Client: How does a small helical binder grip a surface where oily side chains lie among charges and exposed backbone? The target is a DNA helicase, and the binder has 72 residues.

Target: MNDRETKAANAFKQRSLGRILIDFLETRRSGMSDSICLNRRGVQFWVEFKALEEWPKRASTCPMARCFEPGQIPFLRERIGWGGRGFVLAKIGTDWLLLNPMFDLFELNSRDLVEVASYAEGLDNIIQFLADLENK

Starting binder: MERIWRKATRELVAELAENPEYKLADAERLFEKYTAKMLVDAIAEGVSPGEFQSLEIHLEGYILSQLDRREQ

This is the structural model for those sequences.
Amino acid sequence: MNDRETKAANAFKQRSLGRILIDFLETRRSGMSDSICLNRRGVQFWVEFKALEEWPKRASTCPMARCFEPGQIPFLRERIGWGGRGFVLAKIGTDWLLLNPMFDLFELNSRDLVEVASYAEGLDNIIQFLADLENK
Amino acid sequence: MERIWRKATRELVAELAENPEYKLADAERLFEKYTAKMLVDAIAEGVSPGEFQSLEIHLEGYILSQLDRREQ
């Protein structure tokens, strides 16, 4: 993780203390997500953190076009295909977006990215949602 | 998958606009309604069970996010 991503991941960890157990993976296979999480309901999920300083000014620009290293999205998609759970959690400027890695996020402009975000009402609300995920 | 989710969420937003009285208590009913709509399209397009579970999880978050926005 770069410095900006590390700060975002640390904010998530601090705000989720007591509700989500998170392990940051220091040595990873290529593409493996930054963290593995477990909530108090026994739901395990992977989180890939992304952080951008600001939203692009041009409406046609795709903010996440160059955010993903090879293998990062395939790793999450494989887990999801096997019945697991994986999320991209992006901090763009001051906005937090919970994103579905099954979408081609790198091809979405800012408007589309906001439209497909499953939760964009702040970090605390995203954390509450993840903490409340259930096994079904 | 993205097309399925966008279609369902756009219809949901339109319904929310027409029903400003909807609150968090309506979340489960909305989830059941729009999950059923997505399932029809998912079957037609051959979406796998794991992929559909991902759509469901994100739809639940979206509904809660939209209803939380209204309670401000």

Consultant: It has to cover the oily parts while leaving polar groups with partners, here using helices 1 and 3. All structures and binding changes we discuss are computed, with no measurement to confirm them. Residues numbered 80 or higher are always the target's.

Client: Should E2M bind worse than the starting design?

Consultant: No, it is predicted to bind better, and becomes the current lead. In helix 1, Glu2 touches only target Phe103, whereas methionine also reaches Leu108 and Val116. An uncharged, flexible chain probably suits this oily patch, although binder Arg6 loses its salt bridge to Glu115.

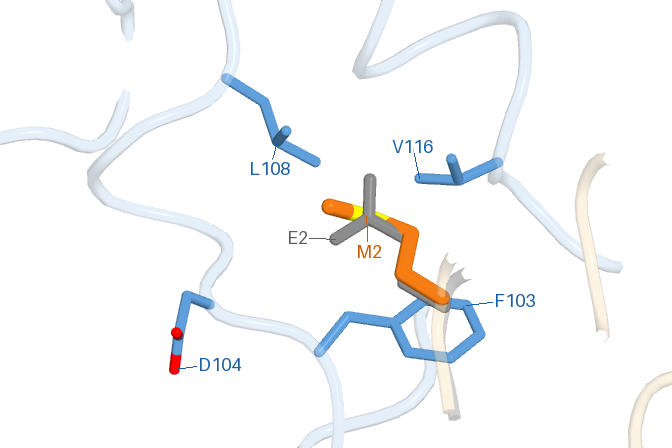
E2M, with the old side chain gray, the new one orange, and target residues including Phe103, Leu108 and Val116 blue. Only one of the repeated predictions is pictured each time, with dashes for its possible hydrogen bonds; a bond that most other predictions lack is treated as absent in the text.

Client: Say we put H58Y into helix 3. Gain, loss or no real change?

Consultant: A large predicted loss. His58 sits against target Phe87 and Asn100 and hydrogen-bonds to Ser118. Tyrosine adds bonds to the Gly86 and Leu99 backbone, but binder Trp5 leaves Ser118, and Ser65 loses its bond to the target's Ala120 backbone. The bigger ring may unseat its neighbours.

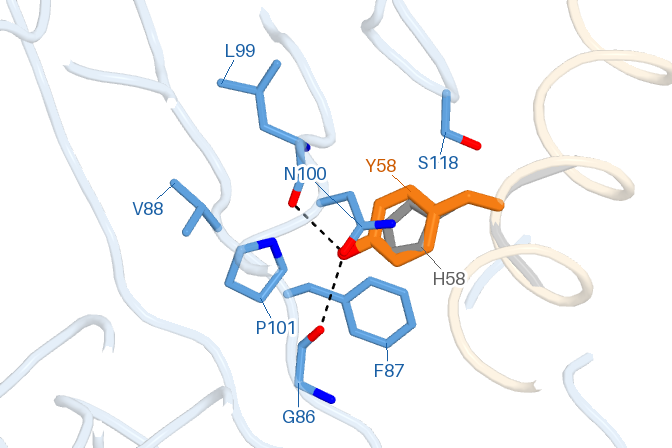
H58Y with target Gly86, Phe87, Leu99, Asn100 and Ser118.

Client: Does I57F make the binder less sticky?

Consultant: Yes, much less, by prediction. Ile57 in helix 3 nestles against target Arg85, Phe87 and Phe129, while phenylalanine keeps only Arg85. Its rigid ring apparently fits poorly, despite the aromatic surroundings.

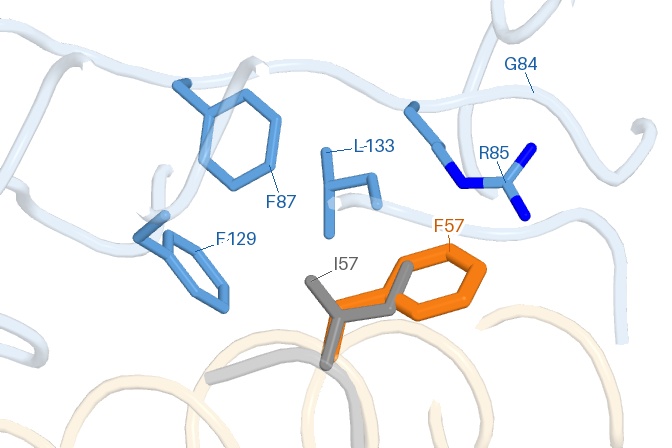
I57F with target Arg85, Phe87 and Phe129.

Client: Suppose I57L were introduced. What would happen?

Consultant: Little change is expected, so isoleucine stays. Leucine lets go of target Phe129 but holds Arg85 and Phe87, suggesting that an aliphatic chain of this size is enough.

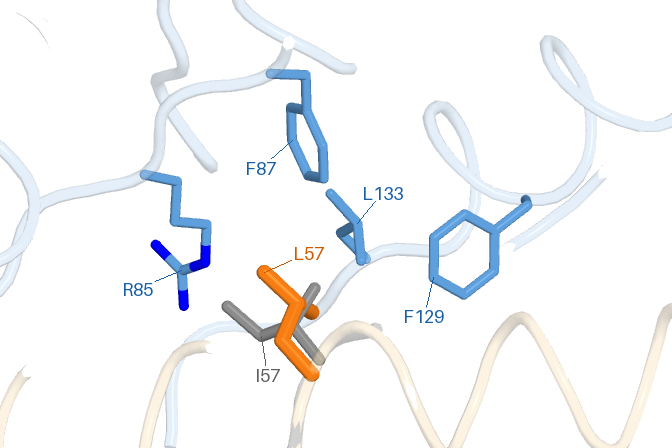
I57L with target Arg85, Phe87 and Phe129.

Client: Following L64V, how does the mutant compare with the current lead?

Consultant: It is predicted to bind far worse. Leu64 in helix 3 rests on target Tyr119 and Phe129. Valine only grazes Tyr119, and binder Glu60 also loses Phe129. The shorter chain probably cannot reach across both rings.

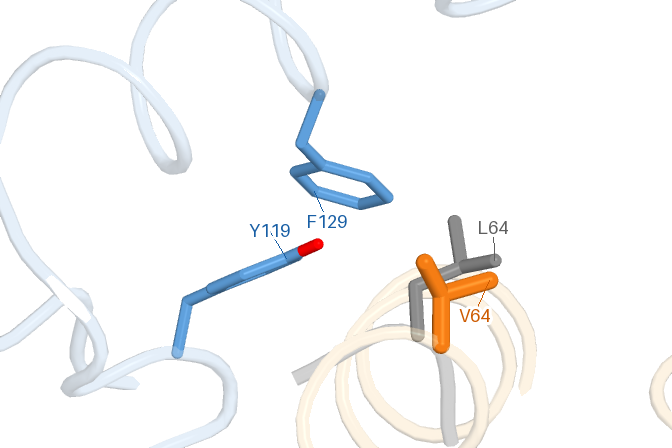
L64V with target Tyr119 and Phe129.

Client: Does R69N improve recognition of the target?

Consultant: No, modelled recognition worsens. Arg69, late in helix 3, lies along target Glu121 and forms a salt bridge with it. Asparagine offers just a hydrogen bond, plausibly a poor exchange for length and positive charge.

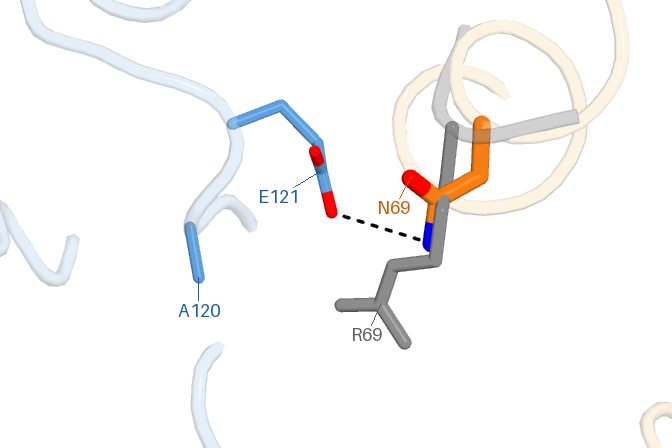
R69N with target Ala120 and Glu121.

Client: Should R6E bind worse than the current lead?

Consultant: Yes, worse in the prediction. Arg6 in helix 1 pairs with target Asp112, whereas glutamate finds no lasting partner, and binder Arg10 loses its bridge to Glu115 too. Repulsion from this acidic patch is the likely cause.

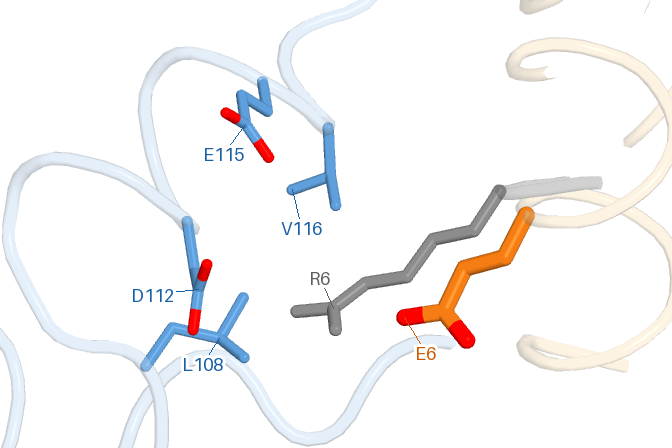
R6E with target Asp112 and Glu115.

Client: Say we make W5F. Gain, loss or neither?

Consultant: A predicted gain, and it joins E2M in the current lead. The smaller ring on helix 1 gives up target Ser118 but keeps Phe103 and Val116. Binder Arg6 now reaches Glu115 and Val116, and Gln53 bonds to the Gly83 backbone, so less bulk may let both helices settle.

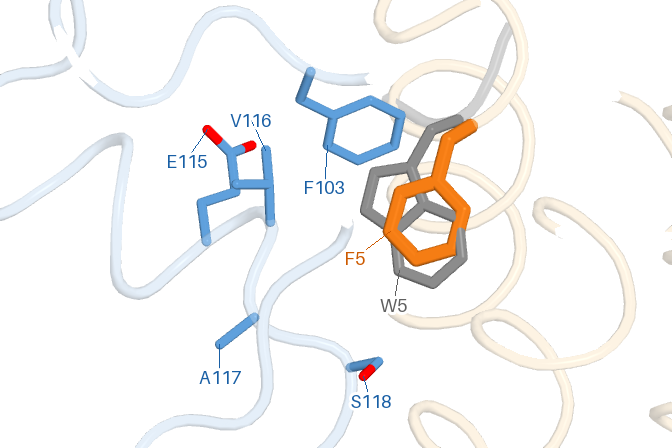
W5F with target Phe103, Val116 and Ser118.

Client: With R69K, is the binder less sticky?

Consultant: No, it is computed to be about as sticky, and arginine stays. Lysine still lies against target Glu121, though without the salt bridge. Taken with asparagine, this suggests that a long, positive chain matters more than that particular bond.

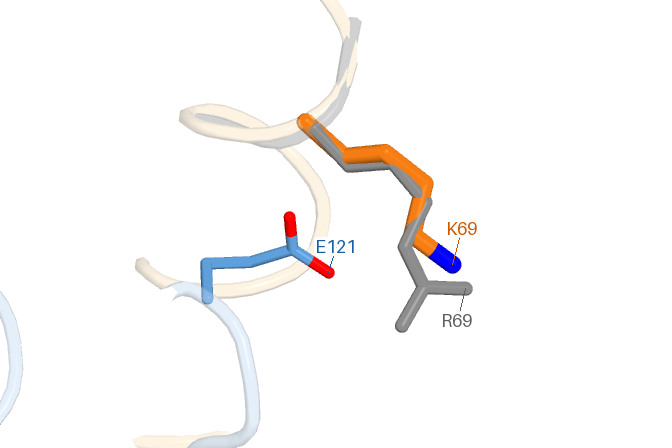
R69K with target Glu121.

Client: What would G61A do to binding?

Consultant: Probably very little, the prediction says, so glycine remains. Gly61 in helix 3 only skims target Ser118, Tyr119 and Phe129. Alanine's methyl makes fuller contact with them, for no evident benefit.

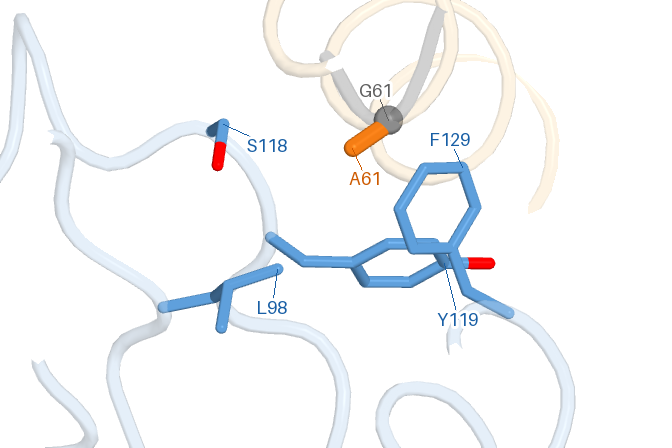
G61A with target Ser118, Tyr119 and Phe129.

Client: How does L55V compare with the current lead?

Consultant: Its predicted binding is far worse. Both side chains touch target Phe103 from helix 3. Binder Ser54 gains Ile80, but Met1 loses Met102 and Gln53 loses its Gly83 bond. The shorter chain may shift the helix, though these contacts hardly explain so large a drop.

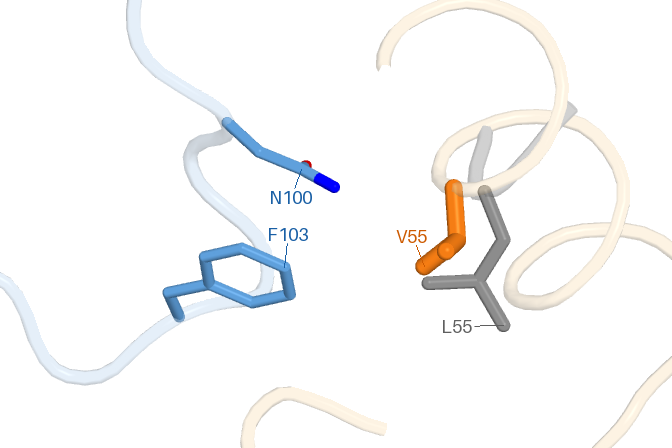
L55V with target Asn100 and Phe103.

Client: Does G50M confer better recognition?

Consultant: No, predicted recognition is essentially unaffected, and glycine stays. Gly50 in helix 3 brushes target Ile80, Gly81 and Gly83. Methionine presses against both glycines, but binder Gln53 loses its Gly83 bond, perhaps cancelling any benefit.

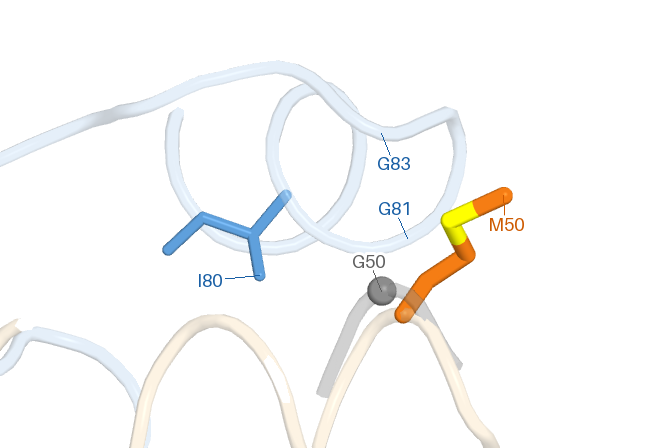
G50M with target Ile80, Gly81 and Gly83.

Client: Should we expect D68S to bind worse?

Consultant: No, about the same is expected, and the lead is unchanged. Asp68 in helix 3 hydrogen-bonds to target Tyr119, while serine makes no persistent contact. That bond seems dispensable, possibly because water can replace it.

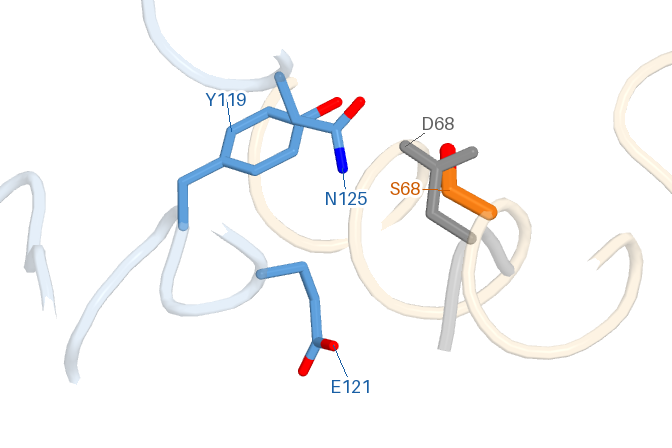
D68S with target Tyr119, Glu121 and Asn125.

Client: And E56K: gain, loss or no real change?

Consultant: No real change is predicted, so it is not carried forward. Neither residue at this helix 3 position engages the target steadily, which probably explains why reversing the charge matters so little.

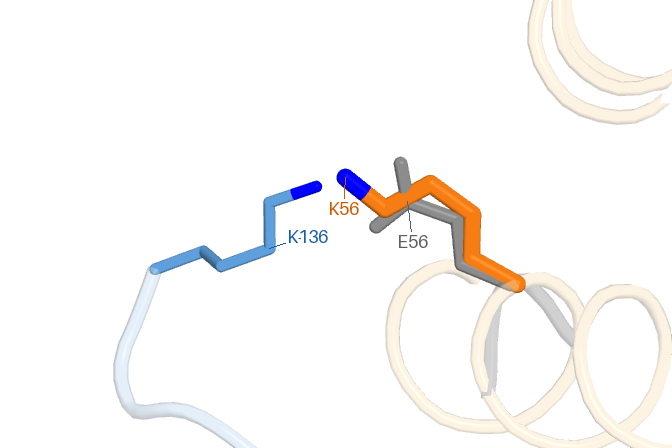
E56K with target Lys136.

Client: Does the binder lose stickiness with E51D?

Consultant: Yes, it is predicted to be less sticky. Either acid touches target Met102 from helix 3, although binder Ser65 loses its Ala120 bond. That bond also disappears harmlessly with D68S, so the contacts leave this result unexplained.

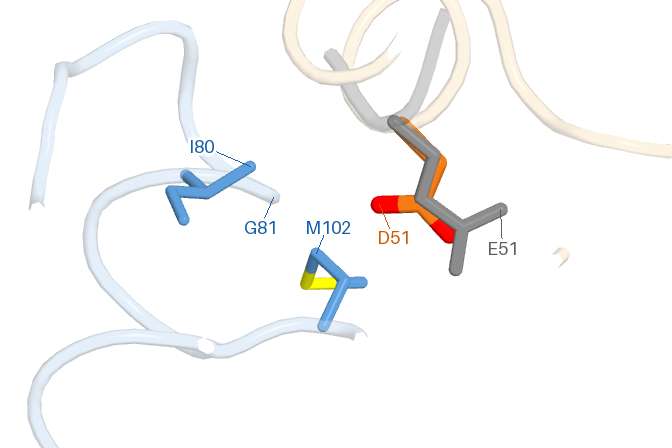
E51D with target Ile80, Gly81 and Met102.

Client: Suppose we introduce G61V. What happens?

Consultant: Predicted binding weakens greatly. Valine contacts target Leu98 as well as the residues glycine skims, but binder Tyr62 loses its backbone bond to Ser118, and Leu64 leaves Tyr119 and Phe129. A space that accepts alanine seems to be wedged open by a branched chain.

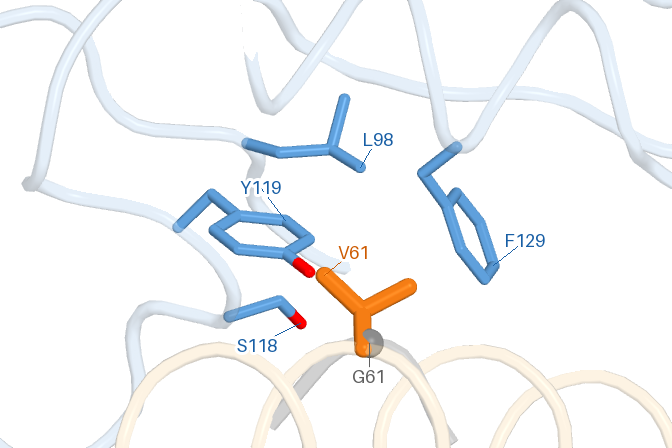
G61V with target Leu98, Ser118, Tyr119 and Phe129.

Client: After Y62K, how does the binder compare with the current lead?

Consultant: It is predicted to bind better, and the substitution is kept. Like tyrosine, Lys62 in helix 3 touches target Ser118 and bonds to it backbone to backbone. It adds hydrogen bonds to the Glu115 and Ala117 backbone, while binder His58 gains Leu98. Lysine's amino group probably suits those exposed carbonyl oxygens.

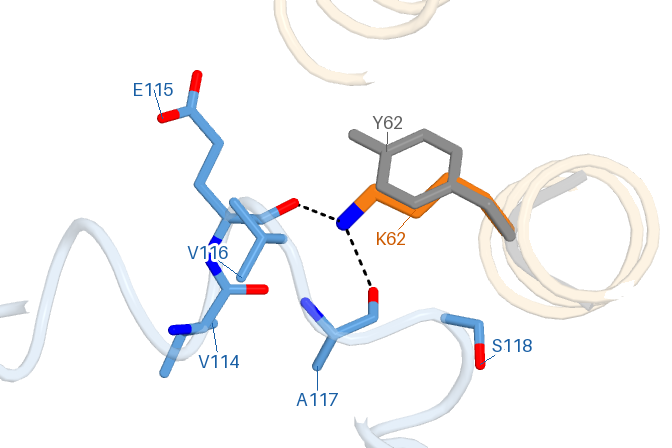
Y62K with target Glu115, Ala117 and Ser118.

Client: Does E56Q improve recognition?

Consultant: No, computed recognition is about the same, so glutamate stays. Glutamine, like glutamate and lysine here, has no stable partner on the target.

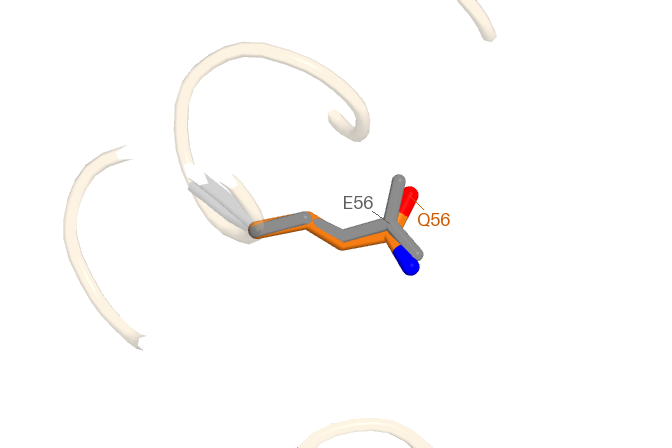
E56Q, with no target residue near enough to draw.

Client: Which design comes out best overall?

Consultant: E2M+W5F+Y62K, which is predicted to bind far better than the start and has a confidently modelled interface.

Its sequence: MMRIFRKATRELVAELAENPEYKLADAERLFEKYTAKMLVDAIAEGVSPGEFQSLEIHLEGKILSQLDRREQ

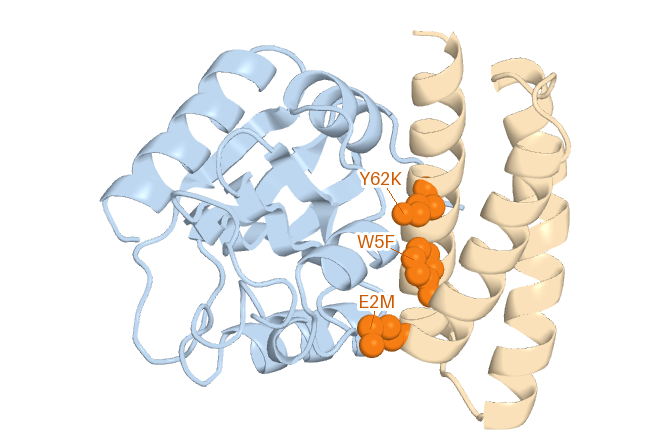
The final complex, with the target pale blue, the binder pale orange and the substituted side chains as orange spheres.

Client: So what does this target want from a binder?

Consultant: On helix 1, the predictions favor hydrophobic Met2 and Phe5 against target Phe103 and Val116, with Arg6 and Arg10 facing the acidic Asp112 and Glu115. On helix 3, they favor leucine at 55 and 64 and isoleucine or leucine at 57 against the target's aromatic rings. They also prefer glutamate at 51, histidine at 58, glycine or alanine at 61, lysine at 62 to bond with the target's backbone, and a long, positive chain at 69. Positions 50, 56 and 68 tolerate the substitutions tried.

They argue against an acid at 6, larger rings at 57 or 58, valine at 55, 61 or 64, aspartate at 51 and asparagine at 69. Extra contact at one position is a poor guide when it costs the neighbouring residues theirs.